Mutating a nanobody against ferrous iron transport protein A

A phenylalanine sits on a helix of our target, ferrous iron transport protein A from Bacillota, with leucines and acidic residues nearby. The binder facing it is a nanobody, whose framework carries three variable loops, CDR1 to CDR3.

The target sequence is: MEGTLKKGFFSRLKGSTKKKSSIDNLSKGKINKDYRITEIKSHDEELDNFLFSLGCYEGEMITLISILGGNYIINIKDARYSIDKDLASAIKIEGK

The starting nanobody is: QVQLQESGGGLVQPGGSLRLSCAASGFAFSKYAMYWVRQAPEKGLEWVSVILSKYGRTYYADSVKGRFTVSRDNAKNTLYLQMNSLKPEDAAQYYCAKKDGRSGPFEFDVRGQGTQVTVSS

Backbone model:
């Protein structure tokens, strides 16, 4: 294990090839996959506040339903919304 | 001191159009994102649209996108909702709202009496 360092580069050890695909925001998410929101952060507080008004908080589960013509269709708290790439990029996520 | 007054509702046939207005006072209207929300009988508030204070950016609920257009006139402190191709499922009491920063989901600051939109076949 390369280090006990909290930043942890340890991944070369377990036989899983080091998949380097890091999906860190919803604009990079896979369709029909559930993600947990880790942070809402954009360049604009109004965009962040709008996402909060839809229920997009840290710890909530969100699903990317589809991408149609640059619009991201999301499901959050059992409702569907159409957002653009800027908003989707503001939704930071972690995979399962 | 914040006052919001909606108007422009009415009865229309399916496929018809209405334009709602929201007169605002008591706050710096031009500095706030403004929201349209609606409530059908026995249902909670549903978010319809938002127009941000910067650059006229707008977003819509999926169910109304392409049919509704939100706009604002900061000189008149007035928010508008142009509703085209109205459907029976659009029938509701419509409210404009302002939000206080990081309010919780569906916690819209509804201050006015709303304006009724009725769509009859």
């Amino acid at each position: 294990m390369e280090g006990t360092l909290k930043k942890g580069f340890f991944s070369r050890l377990k036989g899983s090839t080091k998949k380097k695909s890091s999906i860190d925001n919803l604009s990079k998410g896979k369709i029909n996959k559930d993600y947990r929101i880790t942070e809402i952060k954009s360049h604009d507080e109004e965009l962040d506040n709008f996402l909060f008004s839809l229920g997009c908080y840290e710890g909530e589960m969100i699903t990317l339903i589809s991408i149609l013509g640059g619009n991201y269709i999301i499901n959050i708290k059992d409702a569907r919304y159409s957002i653009d790439k800027d908003l989707a990029s503001a939704i930071k996520i972690e995979g399962k | 001191q914040v006052q919001l007054q909606e108007s422009g509702g009415g009865l229309v046939q399916p496929g018809g159009s209405l334009r709602l207005s929201c007169a605002a006072s008591g706050f710096a209207f031009s500095k706030y994102a403004m929201y349209w929300v609606r409530q059908a009988p026995e249902k909670g508030l549903e978010w319809v649209s938002v127009i941000l204070s910067k650059y006229g950016r707008t977003y819509y609920a999926d169910s109304v996108k392409g049919r509704f257009t939100v706009s604002r006139d900061n000189a008149k402190n007035t928010l508008y909702l142009q509703m085209n191709s109205l459907k029976p499922e659009d029938a509701a009491q419509y409210y404009c709202a302002k939000k206080d920063g990081r309010s919780g989901p569906f916690e819209f600051d509804v201050r006015g009496q709303g304006t009724q939109v009725t769509v009859s076949s």

All structures and outcomes here are computed rather than measured. Numbering is sequential along each chain, with no antibody scheme, and residues belong to the binder unless marked as the target's. Each mutant is built on and compared with the reference, the best design so far.

We begin with R57G and Y59R in CDR2 and P105L in CDR3. R57 touches target L47 and forms salt bridges with target D84 and D86. Y59 lies against target L47, F50 and L87 and hydrogen-bonds to target D84, while P105 touches target Y57. With these mutations in place, predicted binding falls. No reliable pose emerges, so we can only infer that the lost salt bridges or aromatic packing mattered.

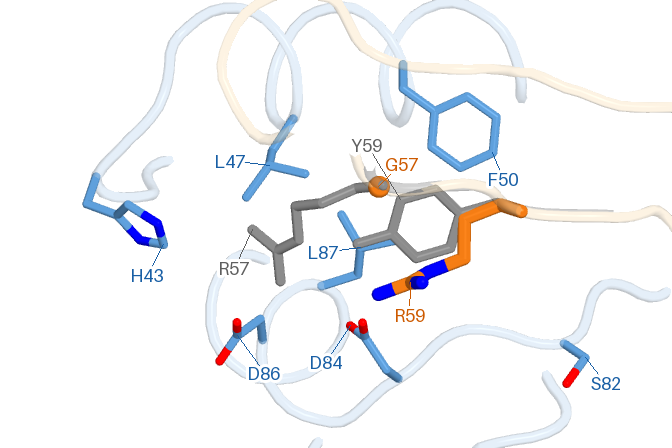
Y59R and R57G are laid onto the reference pose near target L47, F50, D84 and D86, with old side chains gray, new ones orange and target residues blue. The close-ups each come from a single predicted structure, whose polar contacts are dashed; a bond that most other predictions lack is treated as absent in the text.

Next come A33W in CDR1 and P105V. A33 touches target E46 and makes a backbone hydrogen bond to it, and P105 rests on target Y57. Predicted affinity is much higher, and this mutant becomes the reference. W33 hydrogen-bonds to target E46 and spreads across target E46, N49 and F50, whereas V105 has no stable contact. L52 also gains target F50, and K54 a backbone hydrogen bond to target E46. The indole probably fills space that alanine left empty, though the two mutations are not separated here.

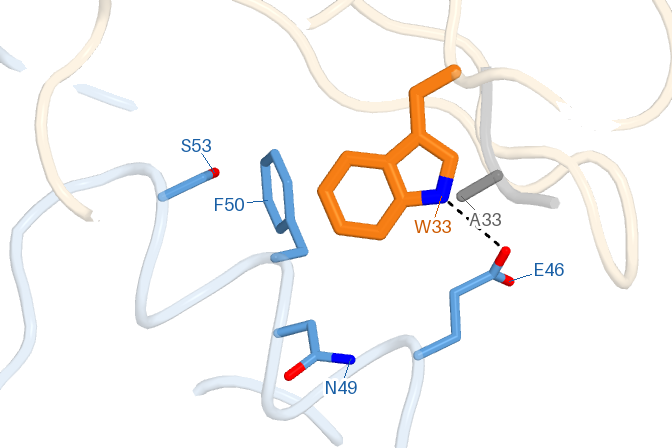
A33W is shown with target E46, N49, F50 and S53.

S53N and R57Y in CDR2 now accompany F106Q in CDR3. S53 holds target E46 through backbone and side-chain hydrogen bonds, R57 touches target L47 and pairs with target D86, and F106 has no regular partner. Relative to the reference, the modelled association weakens greatly. The pose is uncertain, but disturbed bonds to the target's acids are a plausible cause.

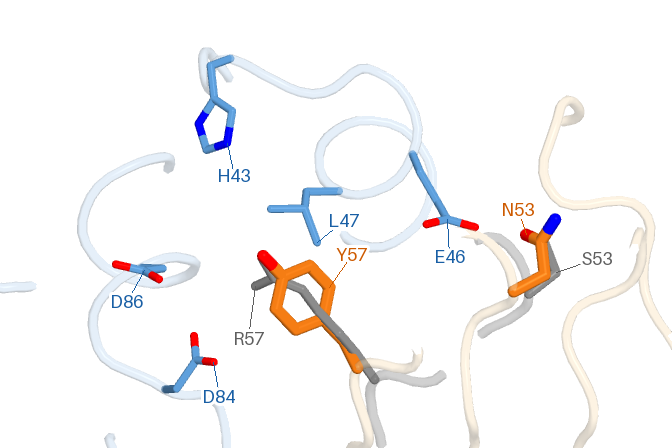
R57Y and S53N are shown with target E46, L47, D84 and D86.

V50I and K54R both alter CDR2. V50 contacts target F50, while K54 has a salt bridge to target D44 and its backbone bond to target E46. In the modelled complex, this mutant binds far less favorably. It cannot be placed with confidence. Both mutations preserve chemical character while adding bulk, so the fit may be tight at either position.

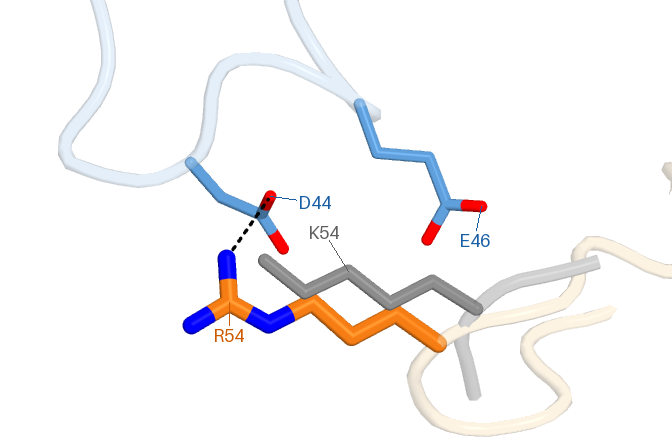
K54R is shown with target D44 and E46.

The next mutant combines Y55H and Y59M in CDR2 with G104M in CDR3. Y55 grazes target D44 and E46, Y59 engages target F50, D84 and L87, and G104 brushes target S53. The computed verdict is strongly destabilizing for binding. Without a dependable pose, the loss of Y59's ring and hydroxyl is only one candidate explanation.

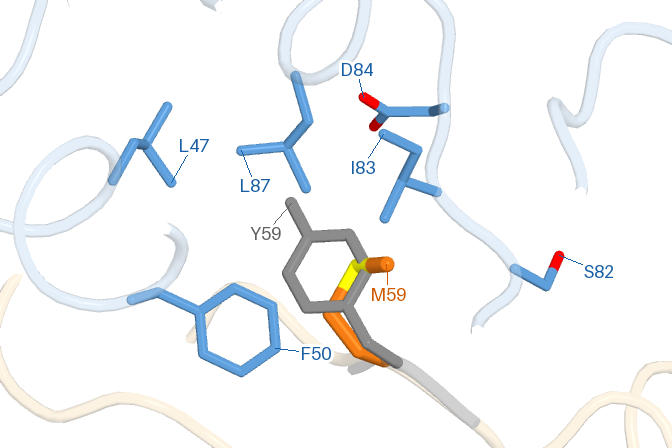
Y59M is shown with target L47, F50, D84 and L87.

Now consider A28T in CDR1, Y55R and the reversion V105P. Neither A28 nor V105 has a lasting contact, and Y55 only skims target D44 and E46. The expected effect is that binding gets neither stronger nor weaker, so the reference stays. T28 remains unengaged, R55 skims the same acids, and P105 grazes target S53 and Y57. These positions seem peripheral, and a positive charge near acids does not guarantee a salt bridge.

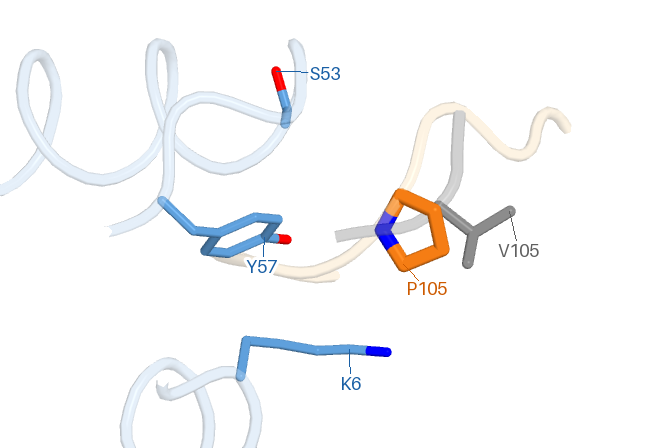
V105P is shown with target K6, S53 and Y57.

R57W and Y59F are tried with F106Q. R57 pairs with target D86 and Y59 hydrogen-bonds to target D84, each also making nonpolar contacts, while F106 has no firm contact. With these mutations, predicted binding falls sharply. W57 still touches target L47, F59 covers target L47, F50 and L87, and Q106 grazes target S53 and L54. Both links to the aspartates disappear, as does Y60's backbone bond to target S82. Packing alone apparently cannot replace these polar interactions, although F106Q may contribute.

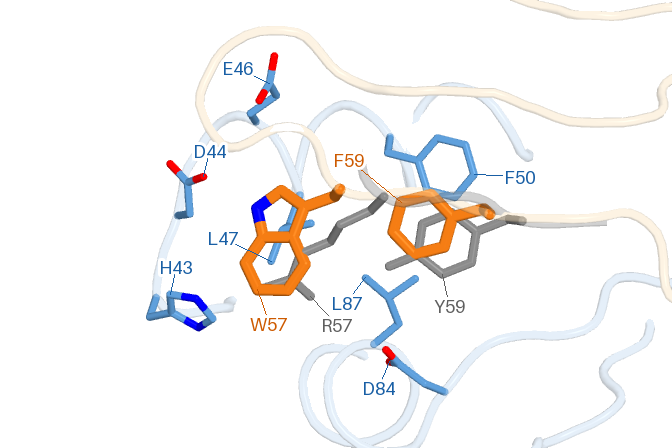
Y59F and R57W are shown with target L47, F50, D84 and L87.

L52R changes just one CDR2 residue, which lies against target E46 and F50. Predicted affinity is much lower than the reference's. No clear pose results. Arginine could in principle pair with the glutamate, but its long, charged side chain probably suits the space beside the phenylalanine poorly.

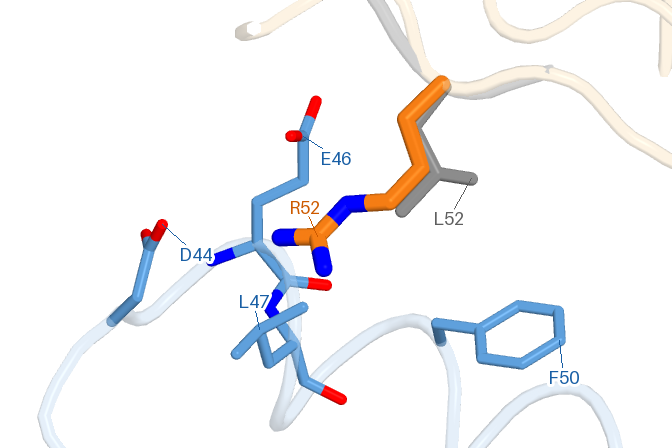
L52R is laid onto the reference pose near target D44, E46, L47 and F50.

W33M replaces the indole that hydrogen-bonds to target E46 and covers target E46, N49 and F50. Relative to the reference, the computed association weakens. Methionine touches the same residues without the hydrogen bond. Y35 gains contact with target F50 and a hydrogen bond to target S53, and L52 shifts from target F50 to target L47. These adjustments seem not to make up for tryptophan's broad ring and NH donor.

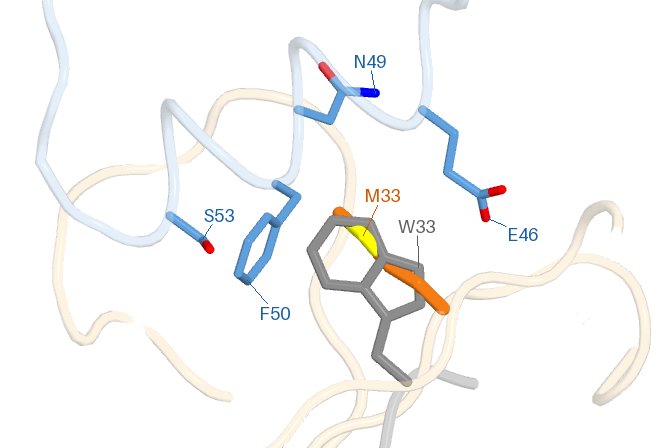
W33M is shown with target E46, N49, F50 and S53.

S53D and Y55A come with R102S in CDR3. S53 hydrogen-bonds to target E46, Y55 lightly meets target D44 and E46, and R102 has no persistent contact. In the model, this mutant binds far less favorably. Its placement is unresolved, but adding an acid and removing a base plausibly works against an acidic site.

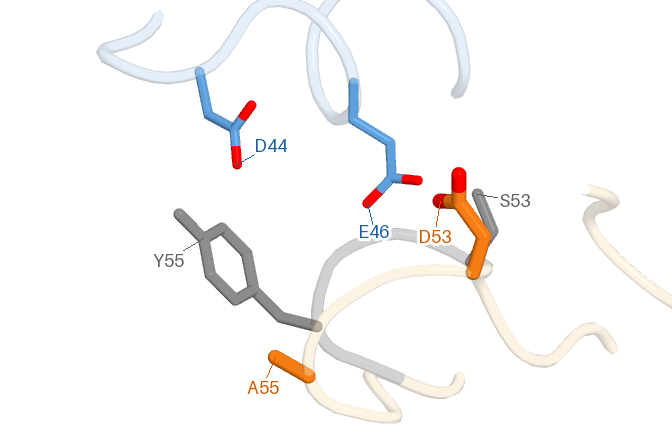
S53D and Y55A are laid onto the reference pose near target D44 and E46.

A28T returns alongside S53Y and, in CDR3, K99S. A28 has no regular partner, S53 bonds to target E46, and K99 grazes the target's own S53. The computed verdict is stabilizing for binding, and all three mutations enter the reference. Y53 keeps only the backbone bond to target E46, T28 and S99 make no stable contact, and V105 now rests on target S53. The serine hydroxyl thus appears dispensable, but the contacts do not reveal which mutation helps.

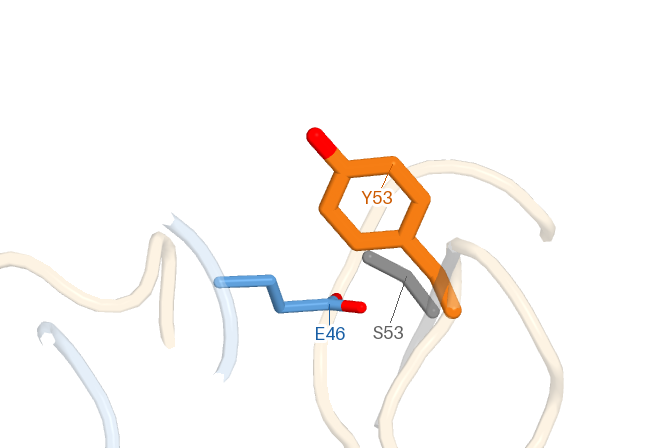
S53Y is shown with target E46.

Next are W33Y, L52F and G104S. W33 and L52 both contact target E46 and F50, and G104 brushes target S53. The expected effect is much weaker binding. No trustworthy pose is available, though reshaping two residues around target F50 may spoil their joint fit.

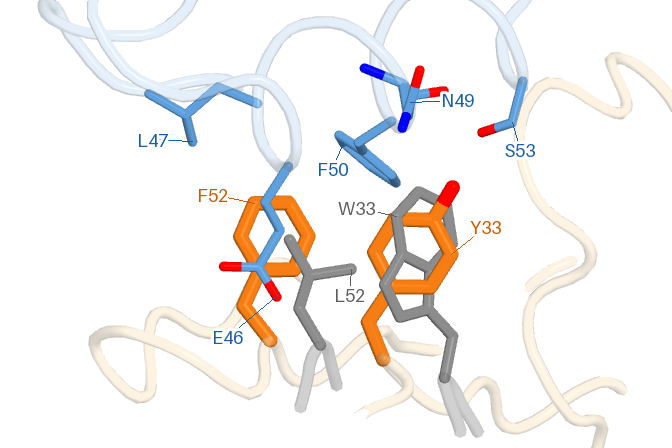
W33Y and L52F are shown with target E46, L47, N49 and F50.

V50W, L52M and Y59L each replace a residue touching target F50, and Y59 also bonds to target D84. With all three in place, predicted binding drops steeply. The geometry is uncertain, but since every replacement is hydrophobic, hydrophobicity alone seems insufficient here.

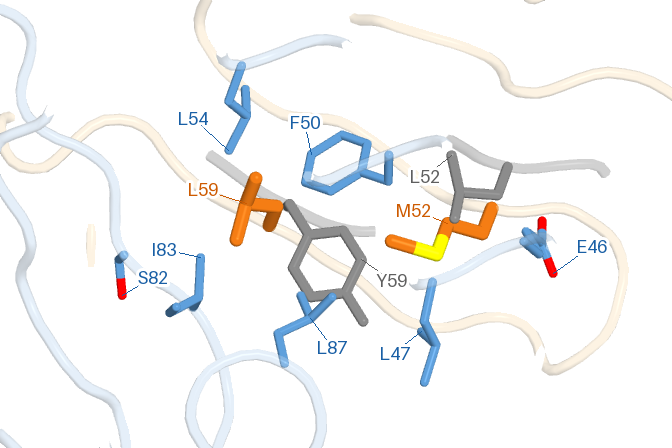
Y59L and L52M are shown with target E46, L47, F50 and L87.

L52D is paired with G101Y in CDR3. L52 sits against target E46 and F50, while G101 just reaches target N49. Computed affinity is far lower than the reference's. The complex has no settled arrangement. Aspartate may be repelled by target E46, and replacing glycine could also strain the loop.

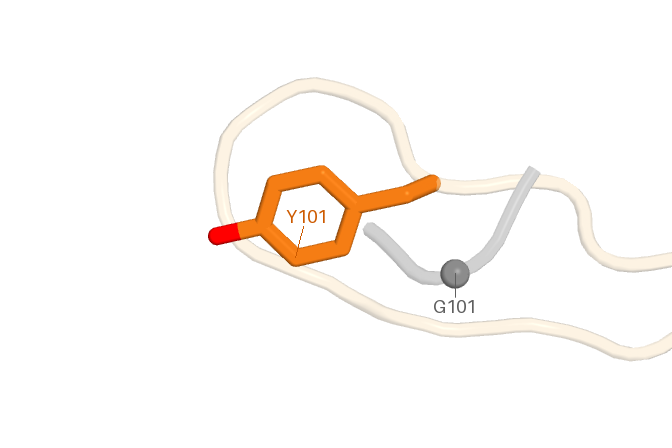
G101Y is laid onto the reference pose, with no target residue close enough to draw.

F106L alone changes a CDR3 residue that has no sustained target contact. Relative to the reference, the predicted association strengthens, and the mutation is carried forward. L106 has no sustained contact either, so the contacts do not explain the gain. An effect on loop shape is possible.

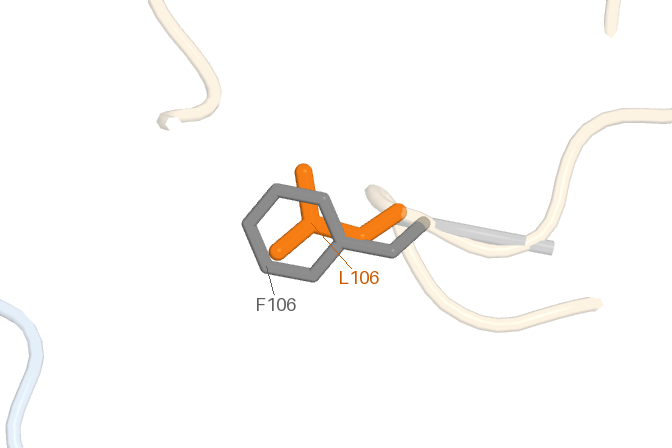
F106L is shown, with no target residue close enough to draw.

L52H replaces the leucine beside target E46 and F50 with a polar ring. In the modelled complex, this mutant binds far less favorably than the reference. Its pose is unreliable. Together with the other mutants at this position, it suggests a need for both leucine's shape and its nonpolar character.

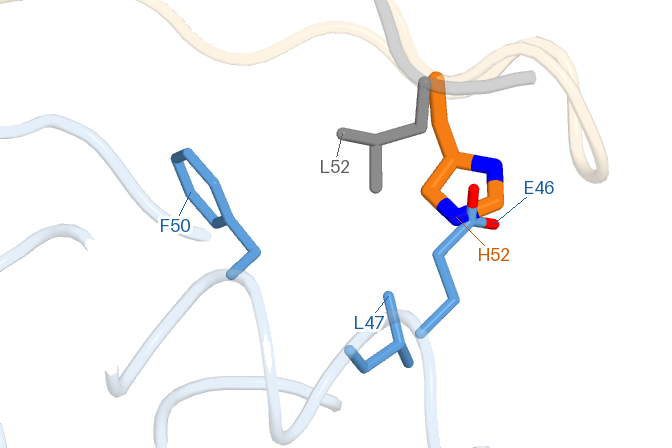
L52H is laid onto the reference pose near target E46, L47 and F50.

W33M is tried again on the updated reference, where W33 still covers target E46, N49 and F50 and bonds to the glutamate. The computed verdict is strongly destabilizing for binding. M33 again keeps the packing and loses the hydrogen bond. Y35 gains target F50 and S53, and Y53 leans on target E46, but framework D62 loses its packing and backbone bond with target R80. That additional loss may explain the larger penalty this time.

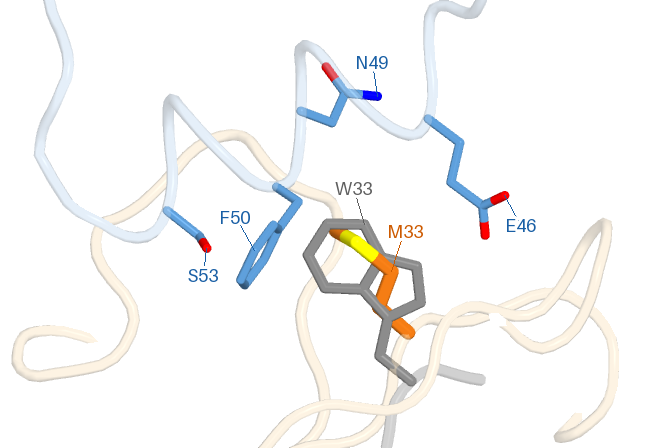
W33M is shown beside target E46, N49, F50 and S53.

The best design overall carries A28T, A33W, S53Y, K99S, P105V and F106L. It has a confidently modelled interface and is predicted to bind far better than the start.

Its sequence is: QVQLQESGGGLVQPGGSLRLSCAASGFTFSKYWMYWVRQAPEKGLEWVSVILYKYGRTYYADSVKGRFTVSRDNAKNTLYLQMNSLKPEDAAQYYCAKSDGRSGVLEFDVRGQGTQVTVSS

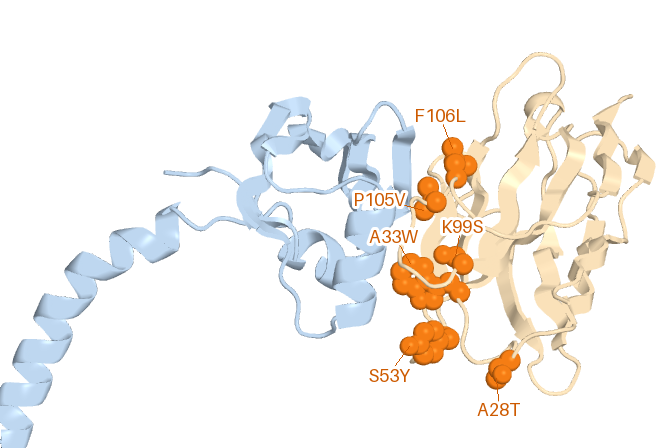
The whole final complex shows the target in pale blue, the binder in pale orange and the side chains that differ from the start as orange spheres.

The predictions favor a binder that surrounds target F50 with closely fitted side chains and gives the nearby acids polar partners. Single mutations support this most directly at position 33, where tryptophan supplies a broad ring and a hydrogen bond to target E46, and at position 52, where leucine outperforms arginine and histidine. Combined mutations suggest keeping a compact V50, a tyrosine at 59 to reach both target F50 and D84, and positive K54 and R57 opposite target D44, D84 and D86.

The modelled interface also uses the framework, with W47 on target F50 and Y81, and backbone bonds from Y60 and D62 to target S82 and R80. Position 53 can hold target E46 through its backbone, positions 28, 55 and 105 allow some variation, and leucine is preferred to phenylalanine at 106. The predictions argue against charged or polar residues at 52, extra bulk at 50 or 52, acids next to target E46, and trading the bonds to the target's aspartates for packing alone.